Scientist: The target is a bacterial pyruvate/ketoisovalerate oxidoreductase catalytic domain-containing protein, possibly just one domain of it: MIEIKFKGRGGQGAVIASEILGRAFFLEGKYPQSFSIFGNERRGAPVFGFLRVDNEPILLKCQIKHPDHLIILDLSLTHEQEIFKELKPDGLILINSSKEMNSFANLKRFKIGLIDAGAIARSAGLGDTFNTAMLGAYVRLTHLVRMDTLIDAVRTMVPARVEENVRAVREAYEQTKVYEIEG

The starting nanobody is: QVQLVESGGGLVQAGGSLRLSCAASGALSDFYTMTWFRQAPGKEREFVAAVNKSGSFTTYLPSVKGRFTISRDNAKNTVYLQMSSLKPEDTAVYYCGGIRLGSSSSPGGPGYWGQGTQVTVSS

Modelled complex:
Amino acid sequence: MIEIKFKGRGGQGAVIASEILGRAFFLEGKYPQSFSIFGNERRGAPVFGFLRVDNEPILLKCQIKHPDHLIILDLSLTHEQEIFKELKPDGLILINSSKEMNSFANLKRFKIGLIDAGAIARSAGLGDTFNTAMLGAYVRLTHLVRMDTLIDAVRTMVPARVEENVRAVREAYEQTKVYEIEG
Amino acid sequence: QVQLVESGGGLVQAGGSLRLSCAASGALSDFYTMTWFRQAPGKEREFVAAVNKSGSFTTYLPSVKGRFTISRDNAKNTVYLQMSSLKPEDTAVYYCGGIRLGSSSSPGGPGYWGQGTQVTVSS
């Protein structure tokens, strides 16, 4: 079983992103379970998307407390101390940020992916709609679902700007930075 | 430097089986995801299979699902691809790849690659 948590704010599409990724896993014959937690529907309120994926049907109904993968759409929701408590040991974290990779050096025990998904979304003609770009970065970081399958899920599930979303997904896959350990 | 070395390729008749091995020169547990890719002459490199760090989660190319099994043995620093019911279209160079903790990945795949092993399936 793989447990995934998306952390975003209202309007960033964390829930939709979790559902698209769940669809991609489903298309590969896996058993996804997605759910969300809303604090408030207001812009800027915390929004959490959750995805469980297994080789067999999932009977669990509890919250994900210790995910295998953290996907951070909004860095303002994240303190390093909370990551060490929340993320499983040797877990994976994908961060949407324009900061340099060395800003995250304290997280080196984890697999770190870094992407400026906002810049990619703007370049693709999506304005501030960067949630699908985060999924391209996730596939680059994990390879646990195929890019062709992810793109099929994106084409089916995004409400508008289908080709722009596909471009953003492909570009994010190519541009995702993985933290490099020196020596 | 960590190196990945594939072995077990060869010539096999259609319907036959092969087991590919990928030996890591360092700790395989440092690799988050291990993969197999293949490249046939005149074609782009194609994803075949992936396995997560624990070995509990696998992904397959649809055309090989049910015929190929990826596994990893972290204690032996080895990744396997068990291939059965082989078809002429499975003919390719097979590459082991890995996504290592804290290493850069190259575009289009893992940051670490072996040199490949040839698999040839005759009709």

How does it sit?

Colleague: Every structure and outcome here is a computer prediction, not a measurement. Numbering runs sequentially along each chain, with no antibody scheme. In CDR2, the binder's Phe57 lies against the target's Ile2, Phe25, Lys30, Val53 and Leu144, and its Lys53 forms a salt bridge with the target's Asp90. CDR1 meets the target's His69, Leu92, Thr142 and His143, CDR3 reaches its Lys111, Leu141 and Ile181, and the framework rests on its Arg146.

Scientist: The first step pairs R100K and G111R in CDR3. What happens?

Colleague: The pair ranks far worse, so the starting design remains the reference. Neither Arg100 nor Gly111 of the binder has a steady target contact, yet the variant has no reliable placement. The contacts don't explain that, and this step can't separate the mutations.

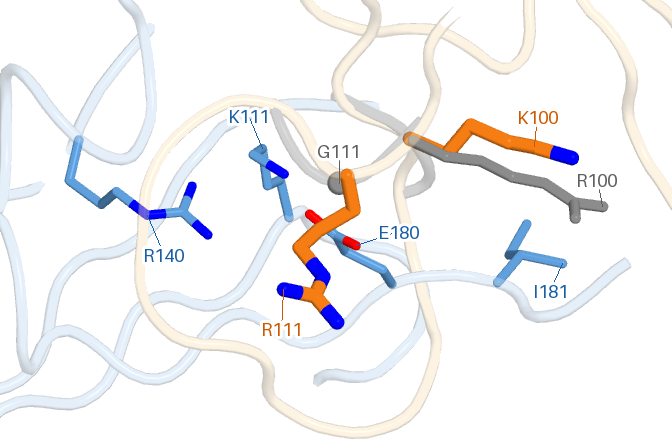
R100K and G111R near the target's Lys111, Arg140, Glu180 and Ile181, with old side chains gray, new ones orange and target residues blue. Here and below, any dashes link polar atoms that lie close in one sampled model; the description keeps to bonds found in a majority of the models.

Scientist: What about T59F in CDR2?

Colleague: It is a far poorer predicted binder. Thr59 hydrogen-bonds to the backbone of the target's Leu144 and nestles against Leu144 and Val145. Phenylalanine has no hydroxyl and needs much more room, which may be why no convincing pose emerges.

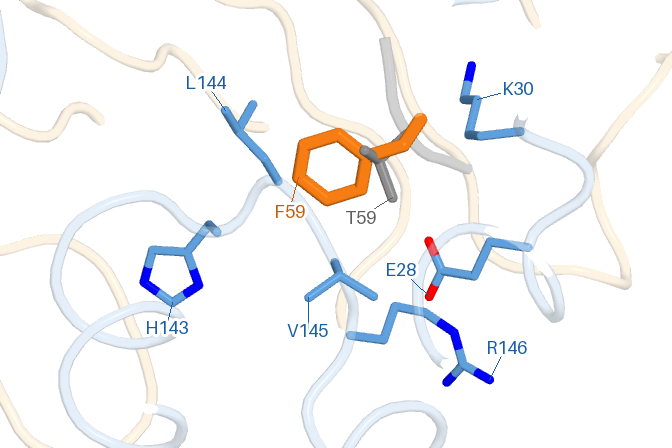
T59F laid onto the earlier pose, beside the target's His143, Leu144, Val145 and Arg146.

Scientist: And N52T, in the same loop?

Colleague: That comes out behind in the prediction. Asn52 only grazes the target's Ile2 and Leu144, and with threonine the binding mode becomes uncertain. A short, branched side chain may fit poorly here, though such faint contacts say little.

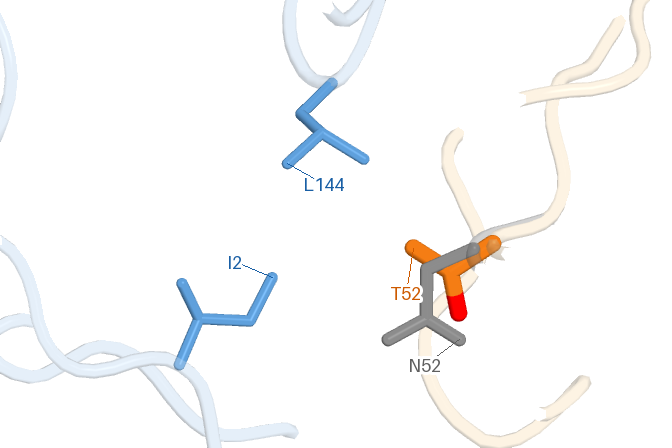
N52T with the target's Ile2 and Leu144.

Scientist: How does S56D fare, also in CDR2?

Colleague: It ranks about the same and isn't kept. Serine and aspartate both hydrogen-bond to the target's Asn55 through their backbone, so the side chain probably matters little.

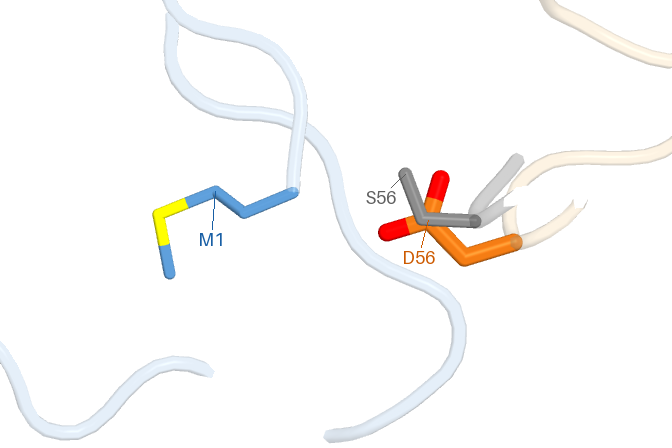
S56D near the target's Met1.

Scientist: What does F57E do next door?

Colleague: It falls far behind in the prediction, with no dependable pose. Phe57 covers a largely nonpolar patch that includes the target's Ile2, Phe25, Val53 and Leu144. Glutamate would remove the ring and probably bury a charge there, which is costly.

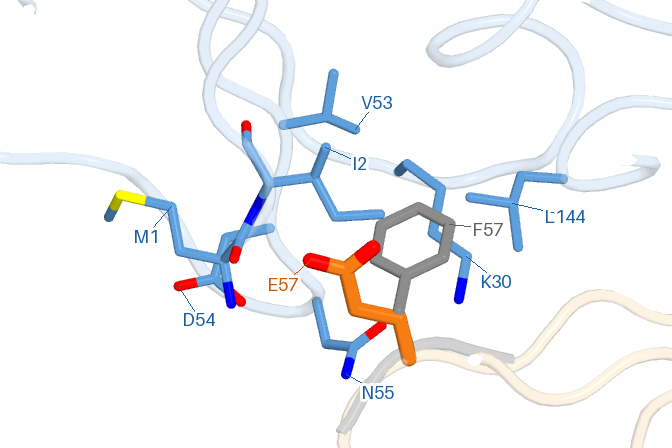
F57E laid onto the earlier pose, among the target's Ile2, Lys30, Val53 and Leu144.

Scientist: And a hydrophobic replacement, F57L?

Colleague: That ranks worse too, though less severely, and its placement is also doubtful. Leucine suits nonpolar surroundings, but presumably cannot span the patch as the broad ring does.

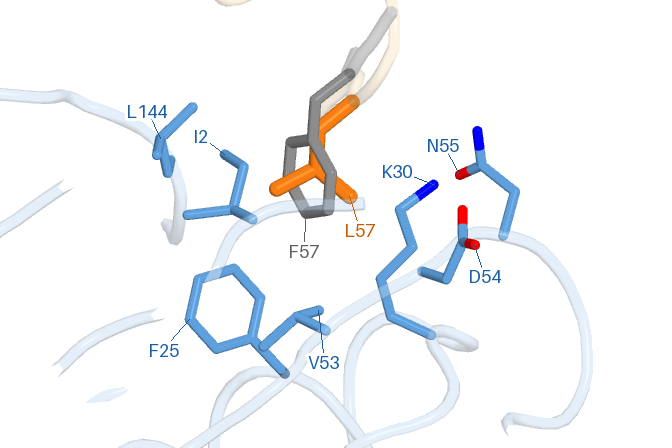
F57L with the target's Ile2, Phe25, Lys30, Val53 and Leu144.

Scientist: Back at position 59, what about T59R?

Colleague: It ranks far worse, without a trustworthy pose. Arginine can donate hydrogen bonds, but is much too long to mimic threonine's bond to the backbone of the target's Leu144. Along with T59F, this suggests a tight spot that needs a small side chain.

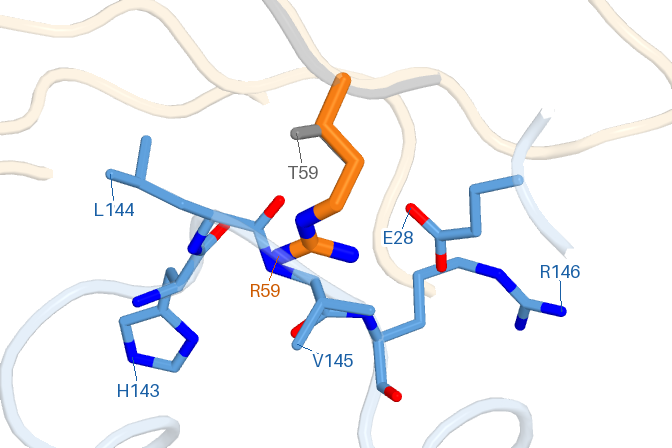
T59R laid onto the earlier pose, beside the target's Glu28, Leu144, Val145 and Arg146.

Scientist: How about Y32E in CDR1?

Colleague: It is a better predicted binder and becomes the reference. Tyr32 hydrogen-bonds to the target's His69 and leans on His69 and Leu92. Glutamate gives those up and lies against the target's Lys111. A negative charge near that lysine plausibly helps, although no salt bridge appears in this model.

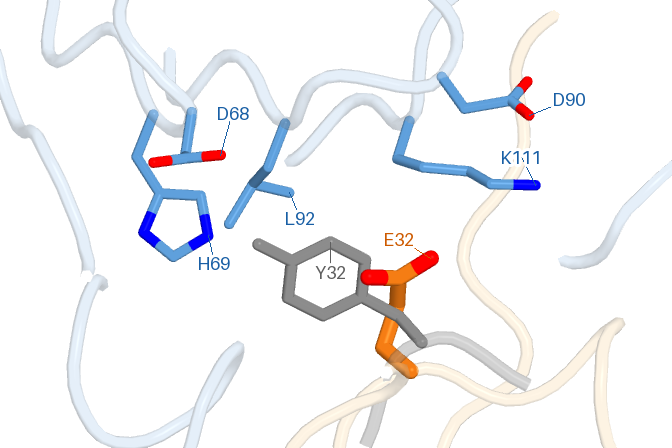
Y32E with the target's His69, Asp90, Leu92 and Lys111.

Scientist: On that background, what do D30L in CDR1 and F57V do together?

Colleague: They come out far behind, and the complex can't be placed with confidence. The binder's Asp30 had rested on the target's Ile181, and Phe57 on the nonpolar patch. Valine probably underfills that patch, as leucine seems to, but D30L may share the blame.

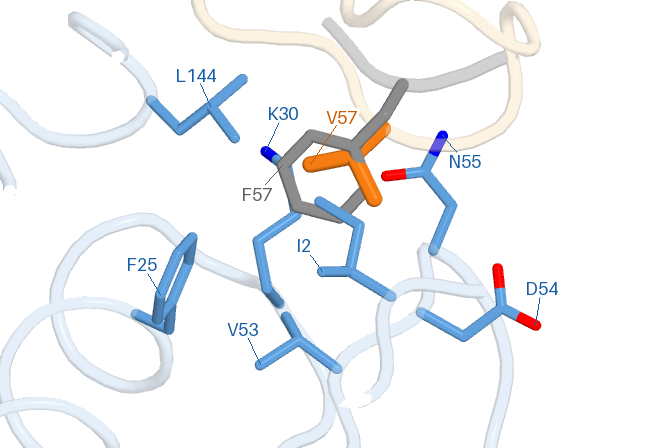
F57V with the target's Ile2, Phe25, Lys30, Val53 and Leu144.

Scientist: What about R100K alone?

Colleague: It makes a much poorer predicted binder. In the reference, Arg100 just brushes the target's Tyr179, Glu180 and Ile181. Lysine keeps the charge and skims the target's Val178, while framework Phe47 gains contact with the target's His143. Such small shifts don't account for so large a drop.

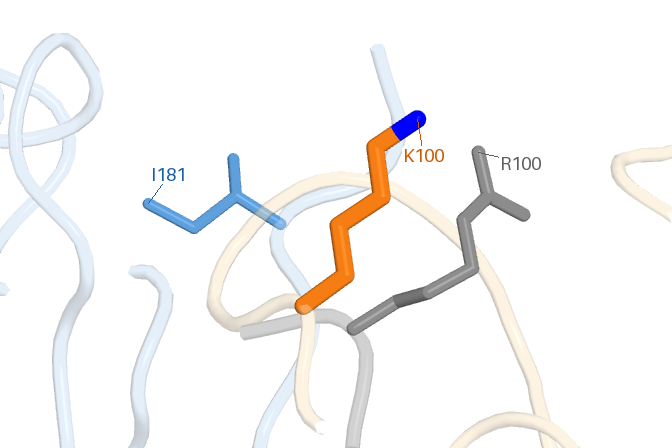
R100K near the target's Ile181.

Scientist: And N52T combined with G111D in CDR3?

Colleague: That ranks far worse, with no settled pose. The binder's Asn52 had only light contact with the target's Ile2 and Leu144, and its Gly111 with Arg140. N52T was unfavorable alone, and losing glycine's flexibility may add strain, but G111D isn't isolated here.

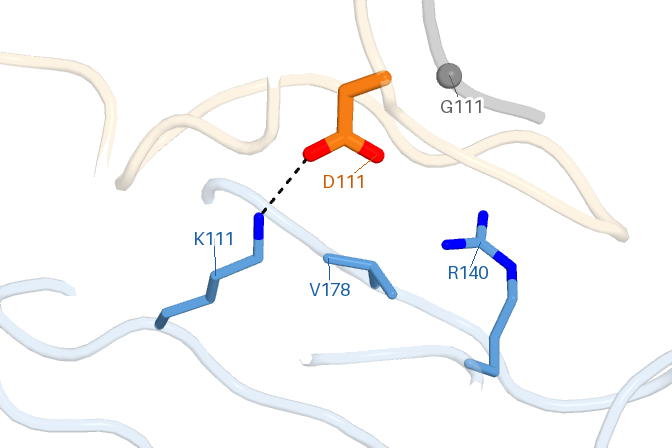
G111D near the target's Lys111, Arg140 and Val178.

Scientist: Does S56T change anything?

Colleague: The prediction is essentially level, so the reference stands. The backbone hydrogen bond to the target's Asn55 survives, and the binder's Phe47 picks up contact with His143. Again, position 56 looks tolerant.

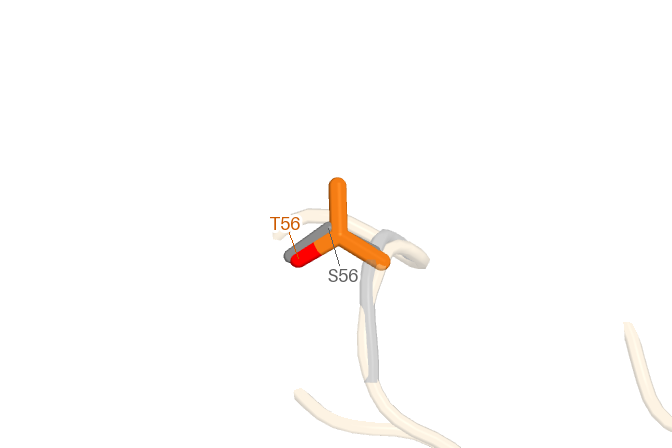
S56T, with no target residue close enough to be drawn.

Scientist: What if the side chain goes altogether, with R100G?

Colleague: It ranks about the same and isn't adopted. Glycine makes only glancing contact with the target's Lys111, Val178 and Glu180. The binder's Ile99 takes over from Thr35 against the target's His143, and Leu101 loses its contact with Lys111. Arginine therefore seems dispensable, which leaves the lysine result unexplained.

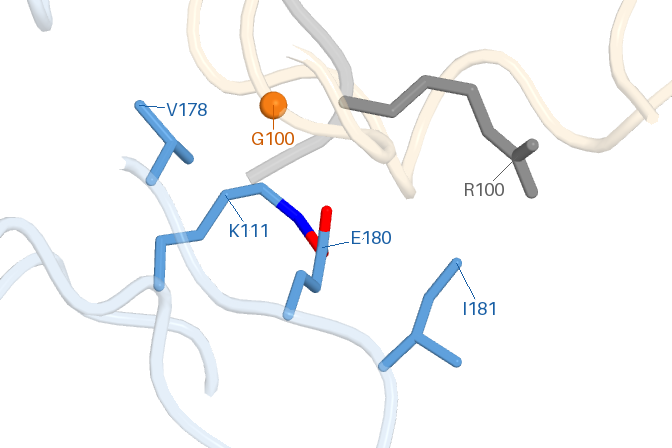
R100G with the target's Lys111, Val178, Glu180 and Ile181.

Scientist: What does N52Y give?

Colleague: It comes out far ahead in the prediction and is the new reference. Where asparagine hardly reached the target, tyrosine packs against Ile2, His69 and Leu144 and hydrogen-bonds to His69. The ring probably fills space that asparagine and threonine leave empty, while its hydroxyl finds a polar partner. The binder's Glu32 also now forms a salt bridge with the target's Lys111.

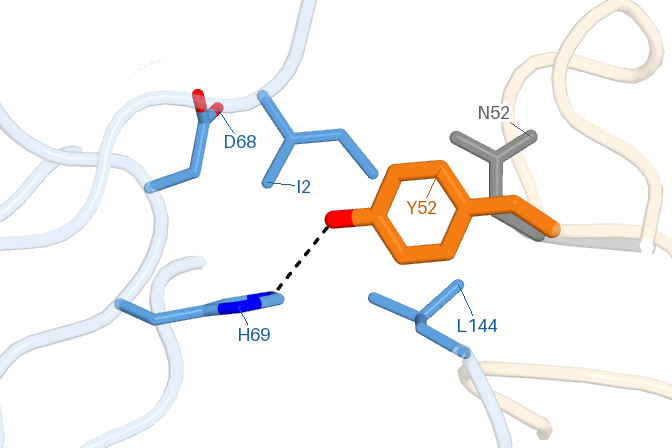
N52Y with the target's Ile2, Asp68, His69 and Leu144.

Scientist: And L101F with S103K, both in CDR3?

Colleague: The pair ranks better, and both are carried forward. Phe101 keeps leucine's contacts with the target's Leu92, Lys111, Leu141 and Val178 and adds Ile112. Position 103 stays peripheral, trading a light touch on the target's Tyr179 and Glu180 for one on Ile181. The binder's Glu32 also packs against Lys111. Fuller nonpolar packing is a plausible cause, but neither mutation appears alone.

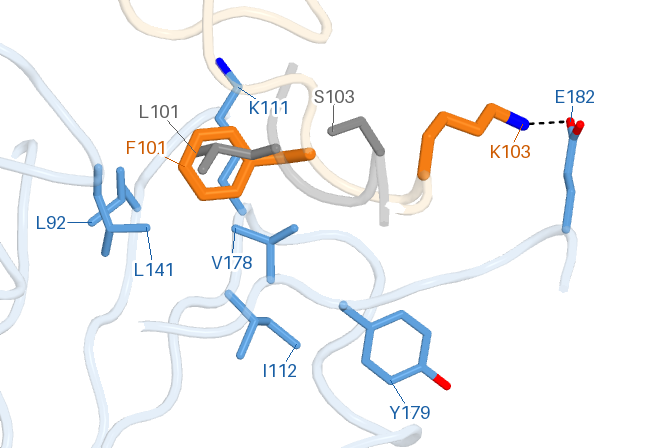
L101F and S103K with the target's Leu92, Lys111, Ile112, Leu141, Val178 and Tyr179.

Scientist: What about S106A, further along that loop?

Colleague: It ties with the reference, more or less, and isn't kept. Ser106 has no lasting target contact, and alanine merely skims the target's Val178, Tyr179 and Glu180. The binder's Pro110 gains a backbone hydrogen bond to Arg140 while its Gly102 loses one to Tyr179, perhaps an even trade.

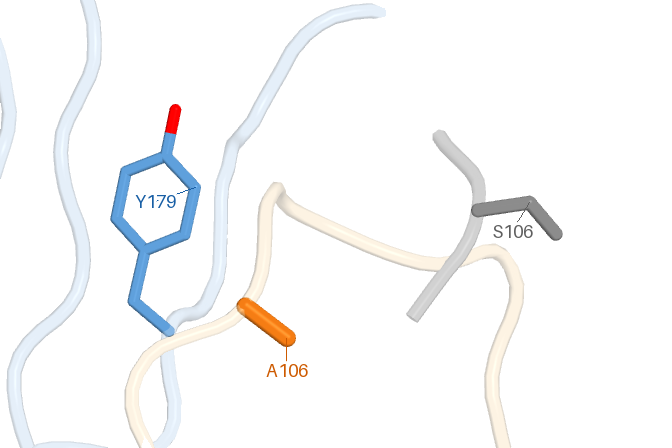
S106A near the target's Tyr179, with the old binder laid onto the new pose.

Scientist: Which design is best overall?

Colleague: The one carrying Y32E, N52Y, L101F and S103K: QVQLVESGGGLVQAGGSLRLSCAASGALSDFETMTWFRQAPGKEREFVAAVYKSGSFTTYLPSVKGRFTISRDNAKNTVYLQMSSLKPEDTAVYYCGGIRFGKSSSPGGPGYWGQGTQVTVSS

It is a far better predicted binder than the start, and its interface is modelled with confidence.

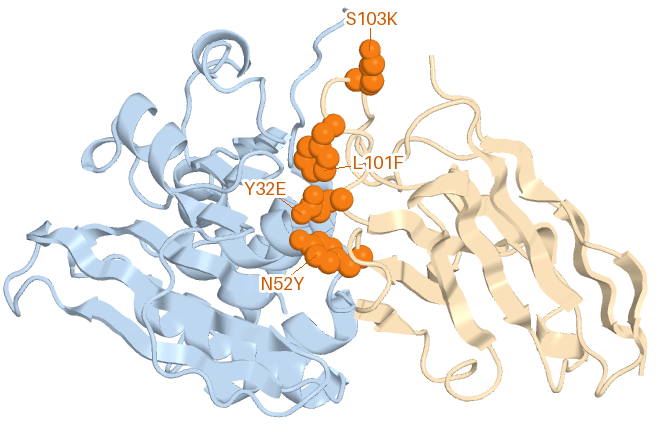
The whole final complex, with the target pale blue, the binder pale orange and the side chains that differ from the start as orange spheres.

Scientist: So what does this target want from a binder?

Colleague: The predictions favor two aromatic residues in CDR2: Phe57 on the nonpolar patch around the target's Ile2, Phe25 and Val53, and Tyr52 packing beside it and hydrogen-bonding to His69. They favor a small hydroxyl side chain at binder position 59, bonded to the target's backbone at His143 and Leu144, and an acidic one at 32, facing the target's Lys111. Phe101 appears to suit the surface around the target's Leu92, Ile112 and Leu141, though its gain comes together with Lys103. Binder positions 56 and 106 tolerate the small changes tried.

The predictions argue against a smaller or charged residue at 57, bulk at 59, threonine at 52 and, for unclear reasons, lysine at 100.